# A nanobody against a Moorena DUF4351 protein

Let's begin with a tryptophan. It sits in a helix near the end of our target, a DUF4351 domain-containing protein from Moorena, beside a strongly acidic stretch. Our binder is a nanobody, numbered sequentially along its chain.

Here is the target: MQESVVYQRIIRQGLEQGKRNEVKLIIRLLNRRLGQINPQLQNQIEELSFDQLEDLGEALLDFETEVDLTNWLHQFRDK

And the starting binder: QVQLVESVGGLVQPGDSLRLSCAASGPPYLIGHMAWFRQVPGKEREFVSHIRRNGDTNYADSVEGRFTISRDSAKRTVYLQMNTLAPEDTAAYYCAAGPIGTGRYPDPEYWVSWGQGTLVTVSS

Predicted starting complex, target first:
Amino acid sequence: MQESVVYQRIIRQGLEQGKRNEVKLIIRLLNRRLGQINPQLQNQIEELSFDQLEDLGEALLDFETEVDLTNWLHQFRDK
Amino acid sequence: QVQLVESVGGLVQPGDSLRLSCAASGPPYLIGHMAWFRQVPGKEREFVSHIRRNGDTNYADSVEGRFTISRDSAKRTVYLQMNTLAPEDTAAYYCAAGPIGTGRYPDPEYWVSWGQGTLVTVSS
């Protein structure tokens, strides 16, 4: 029973760290591709789901400018 | 921004097969997730299938096992192979492109770009 609670905490921490690591990688790749992106866009990227971050990692290969990132993020406006 | 053009549909007999294609133009980063929907007059558009940028696919229960979605390697054209067609498959078929939302892909409101639609008629 105590092992179950500790195990669930470890799993949650691992998932949270995995997402933080993916965000860091994606931001680094975007900075390399586009130059330093503005902080508002970094905040929007940090709020993406894991699936959306993985898709961004593939889509960024087709970006040429920061506007392309903005256009890509706009797809997720509330609707 | 993204333009989608479906192939010409057709009139077929029950049990026949038909392959639809949808050619996309526009920014490549917006074309990565594509879907097929269909609509019978007087009803709402119904999800048929989608393909994610990573190649993952999902199907409506009513078509799973009979229909196959695929995409060319350039990611500009999506296909719908429709086998074992029945009269209930008669509809206007629409190609769509848009964002990936977990669990939301069956809802037509979450797809941003749409083709003009192409009619598939399966004789009764």

Every structure and binding effect we discuss comes from computation, with nothing measured.

At the outset, the binder's CDR1 lays Tyr29 against that tryptophan, Trp72. CDR2 points two arginines at target aspartates, and CDR3 reaches target Asp51, Gln75, Phe76 and Lys79. Each trial edits the running best.

## The acidic helix and CDR3

With R52T/R53M/I100E, the binder is predicted to bind much less tightly. No reliable pose emerges. The CDR2 arginines lose the charges that paired with target Asp51 and Asp55, while CDR3 gains an acid near Asp55. Together, that probably suits this negative surface poorly.

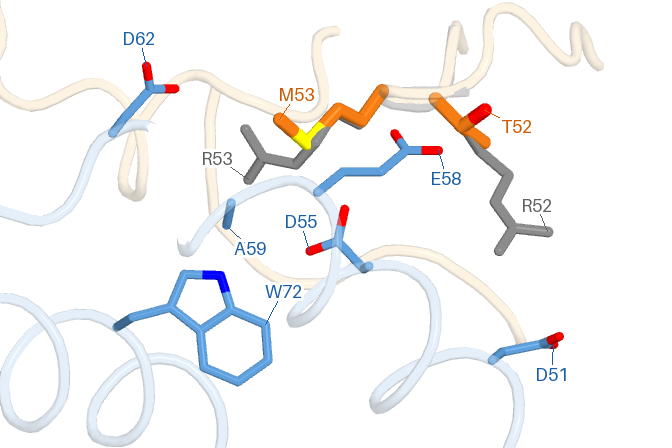
R53M and R52T, laid onto the earlier pose near target Asp51 and Asp55, with old side chains gray, new ones orange and target residues blue. In every panel, a dashed line is a polar contact in that particular model; a bond that most other predictions lack is treated as absent in the text.

With Y110F/V112D in CDR3, predicted binding weakens. Tyr110 rested on target Lys79, and Val112 had no stable contact. The variant's placement is uncertain, so contacts cannot tell us why.

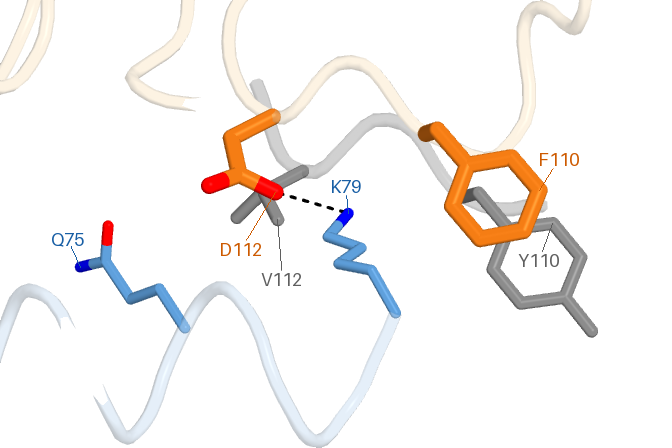
V112D and Y110F near target Gln75 and Lys79.

The I100F/Y110F variant looks, in the model, like a better binder than the running best. Ile100 only grazed the target, whereas Phe100 lies against Trp72, Gln75 and Phe76, plausibly a good aromatic fit. Phe110 lets go of Lys79. Binder Arg52 gains salt bridges to target Glu54 and Glu58, while Arg53 loses its bridge to Asp55. We keep both edits.

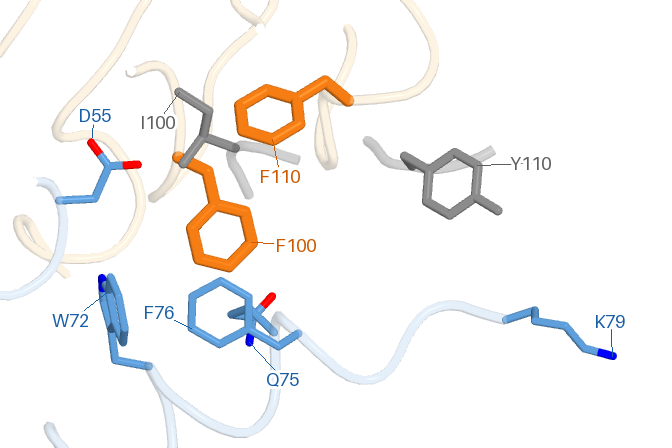
I100F and Y110F near target Trp72, Phe76 and Lys79.

Now F100I/T102D/V112D against the running best: the predicted advantage goes to the variant. The restored Ile100 contacts target Asp51, Gln52, Asp55 and Phe76. Asp112 pairs with Lys79, and binder Arg53 regains Asp55. Asp102 gives up threonine's hydrogen bonds to Asp55 and sits near the like-charged Asp51.

Notice that only T102D separates this design from the Y110F/V112D variant. The aspartate therefore seems to help here, though the charges don't explain it. This becomes the running best.

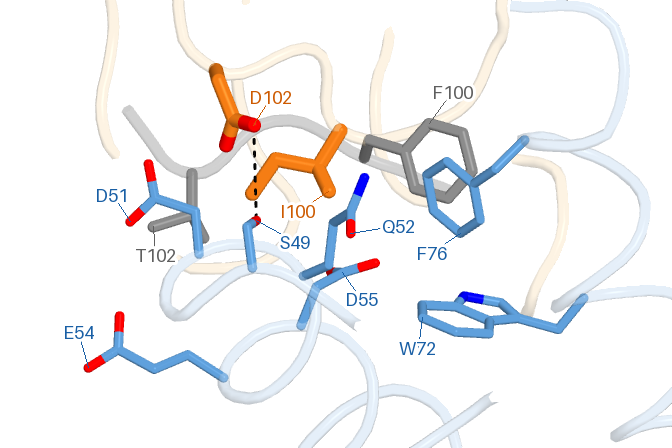
F100I and T102D near target Asp51, Gln52, Asp55 and Phe76.

## Around Trp72 and Phe76

With Y29R/P99A/R104K, the modelled binder appears to hold the target far less tightly. It finds no dependable pose. Tyr29 had lain against target Phe63 and Trp72 and hydrogen-bonded to Asp68 and Asn71, a combination arginine may struggle to reproduce. In CDR3, Pro99 had covered Gln75 and Phe76, while Arg104 only brushed Lys79.

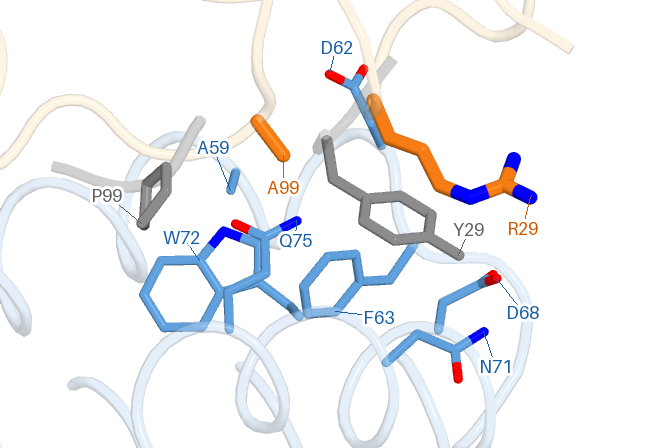
Y29R and P99A near target Phe63, Asp68, Trp72 and Gln75.

With P99L/D102F/F110Y, computed binding weakens sharply. Again we cannot place the binder. Leucine frees the backbone that proline constrained, and phenylalanine brings a greasy ring to the polar area by target Asp51. Either could matter, as could the hydroxyl restored beside Lys79.

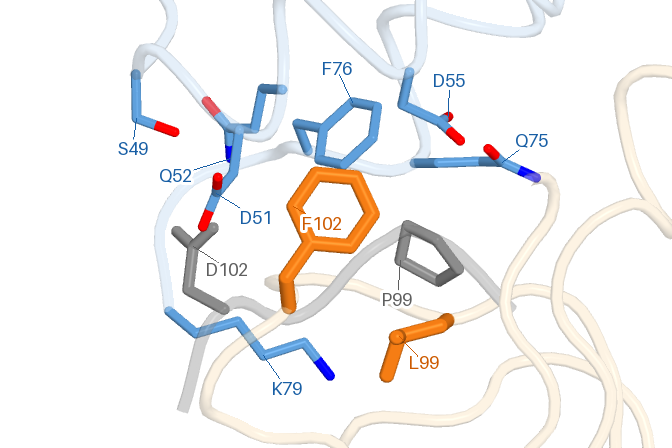
D102F and P99L near target Asp51, Gln75 and Phe76.

The P99A/D102E/D112V variant is predicted to be a much worse binder than the running best. Ala99 still touches target Phe76, and its backbone hydrogen-bonds to Gln75. Glu102 presses its negative charge against Asp51, and Val112 trades the Lys79 salt bridge for contact with Gln75. Poorer charge matching is a plausible reading.

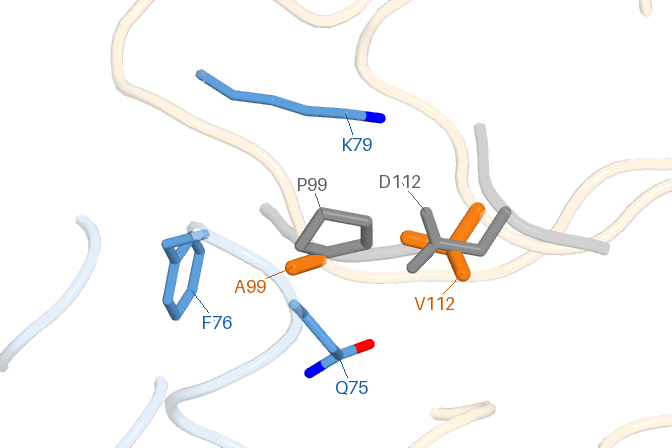
P99A and D112V near target Gln75, Phe76 and Lys79.

Take R52K/D102G/F110V against the running best: the prediction strongly favors the running best. Binder Arg52 only grazed target Asp51, and lysine makes no lasting contact. Gly102 hardly reaches Asp51, and Val110 loses the ring's contact with Lys79. Removing a like charge evidently isn't enough to offset the rest.

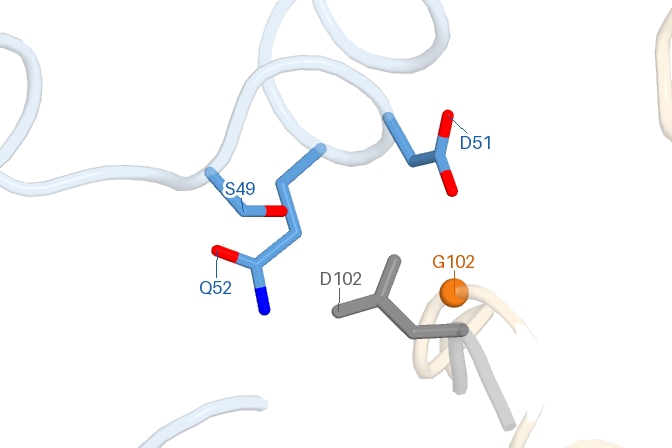
D102G near target Ser49, Asp51 and Gln52.

With L30V/R53K/P99V, the binder is expected to bind much less tightly. These edits sound mild, yet no convincing pose remains. Valine has less reach than Leu30, which met target Gln75, and lacks the ring Pro99 set against Phe76. Lysine keeps Arg53's charge but loses the flat guanidinium that can grip Asp55.

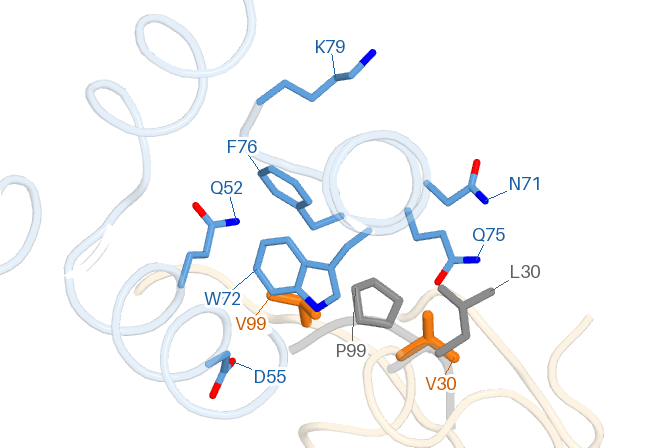
P99V and L30V near target Trp72, Gln75 and Phe76.

With P28A/G98R, predicted binding falls steeply. In CDR1, Ala28 touches target Asp62 just as proline did. In CDR3, Gly98 merely skimmed Gln75, but arginine pushes a positive charge against Lys79. Binder Arg53 also loses Asp55, and Pro99 loses Phe76. Repulsion and a shifted loop may both contribute.

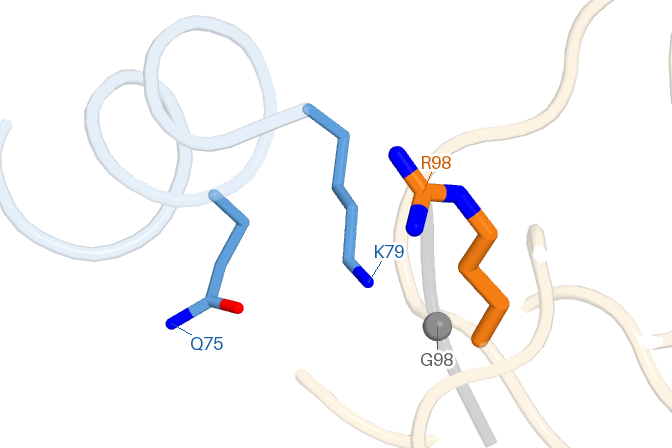
G98R near target Gln75 and Lys79.

## CDR1 and its partner loops

The Y29H/R53S variant looks like a far weaker binder than the running best in the prediction. Its pose is unresolved. Histidine offers target Trp72 a smaller ring, and serine cannot form Arg53's salt bridge to Asp55, so two anchors may suffer at once.

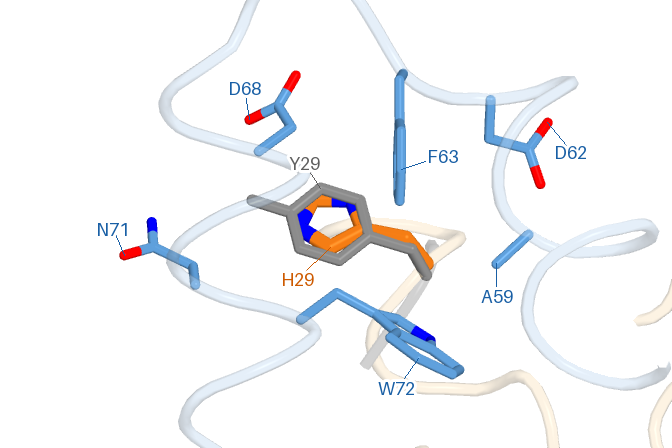
Y29H near target Phe63, Asp68, Asn71 and Trp72.

Set L30W/I100F against the running best, and the running best has a wide computed lead. There is no trustworthy pose. Leu30 touched target Gln75, as did Phe100 in an earlier design, so two large rings might crowd that spot. Phe100 was part of an improvement before, which suggests that context matters.

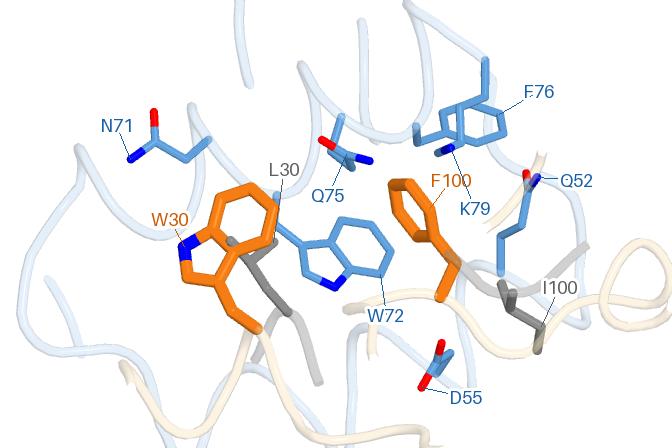
I100F and L30W near target Trp72, Gln75 and Phe76.

With P99R/D102I/F110Y, the binder appears, computationally, to bind far less tightly. It settles nowhere convincing. A long, charged arginine replaces the compact proline on target Phe76, isoleucine makes the position beside Asp51 nonpolar, and the ring on Lys79 regains a hydroxyl. We cannot separate their effects.

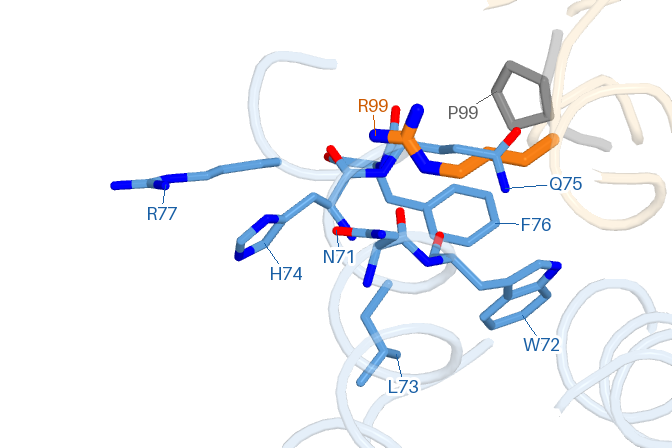
P99R, laid onto the earlier pose near target Trp72, Gln75 and Phe76.

With Y29K/R52H/F110D, modelled binding weakens greatly. The binder cannot be placed with confidence. It loses the rings that lay on target Trp72 and Lys79, along with most of the positive charge near Asp51. Offering lysine to Asp68 and aspartate to Lys79 apparently does not compensate.

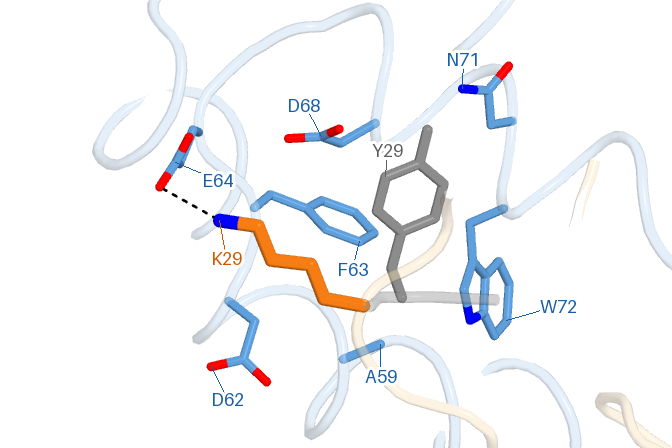
Y29K near target Asp62, Asp68 and Trp72.

The Y29F/D112V variant is expected to be a much poorer binder than the running best. No clear pose emerges. Phenylalanine keeps the ring but lacks the hydroxyl that likely bonds to target Asp68 and Asn71, and valine cannot pair with Lys79. Either loss could be responsible.

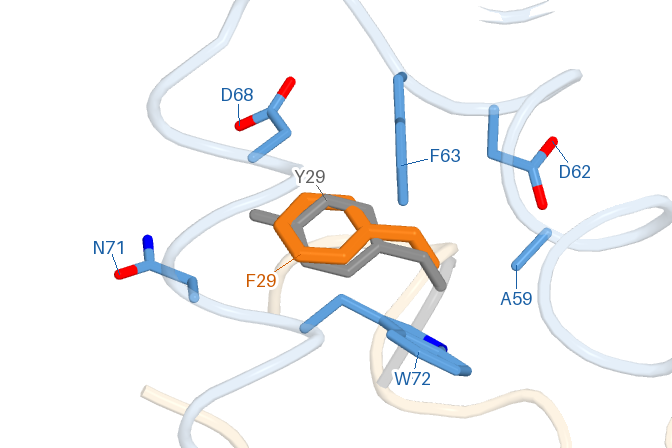
Y29F near target Asp68, Asn71 and Trp72.

Compare L30M/G101S/E109S with the running best, and the predicted advantage lies with the variant. Met30 keeps leucine's contact with target Gln75. In CDR3, Ser101 makes no stable contact, and Ser109 only grazes Lys79, much like their predecessors. Elsewhere, binder Asn54 gains a hydrogen bond to target Glu54, and Ile100's backbone gains one to Gln52, while His33 leaves Asp55 and Ile100 leaves Phe76. A subtle repositioning may explain the gain. We keep all three edits.

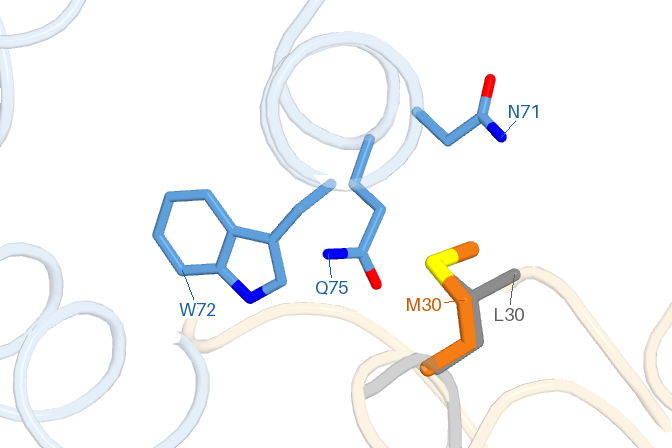
L30M near target Asn71, Trp72 and Gln75.

## The whole interface

That design is the best overall. It carries L30M/G101S/T102D/E109S/Y110F/V112D, has a confidently modelled interface, and is predicted to bind far better than the start.

Its sequence is: QVQLVESVGGLVQPGDSLRLSCAASGPPYMIGHMAWFRQVPGKEREFVSHIRRNGDTNYADSVEGRFTISRDSAKRTVYLQMNTLAPEDTAAYYCAAGPISDGRYPDPSFWDSWGQGTLVTVSS

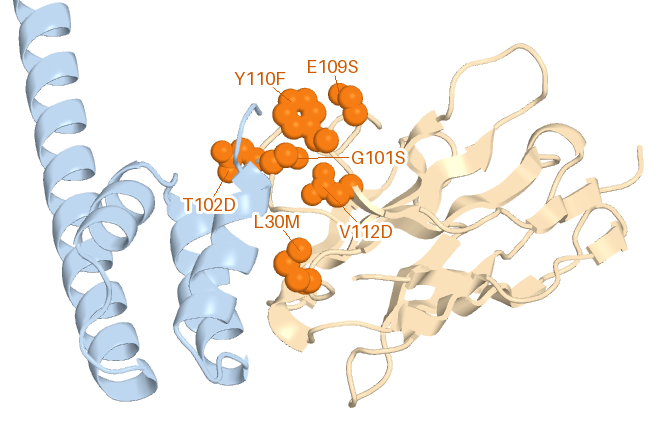
The final complex, with the target pale blue, the binder pale orange and side chains that differ from the start as orange spheres.

So what does this target want? Our edits came in groups, so these preferences are inferences.

Around the target's aromatic residues, the predictions favor tyrosine at binder position 29, with a ring for Phe63 and Trp72 and a hydroxyl for Asp68 and Asn71. They favor proline at 99 against Phe76, and a flexible, nonpolar residue such as methionine at 30 against Gln75.

Along the target's acidic helix, they favor arginines at binder positions 52 and 53 for Asp51 and Asp55, with Asn54 bonding to Glu54 and Ile100 lying alongside Gln52. Binder Asp102 is favored despite neighboring Asp51, perhaps because it can hydrogen-bond to target Ser49, as it does in the final model. At target Lys79, they favor phenylalanine at 110 and aspartate at 112, provided Asp102 accompanies them.

The predictions argue against replacing binder Tyr29, Arg53 or Pro99, even conservatively, against crowding target Gln75 with large rings, and against putting a positive charge beside Lys79.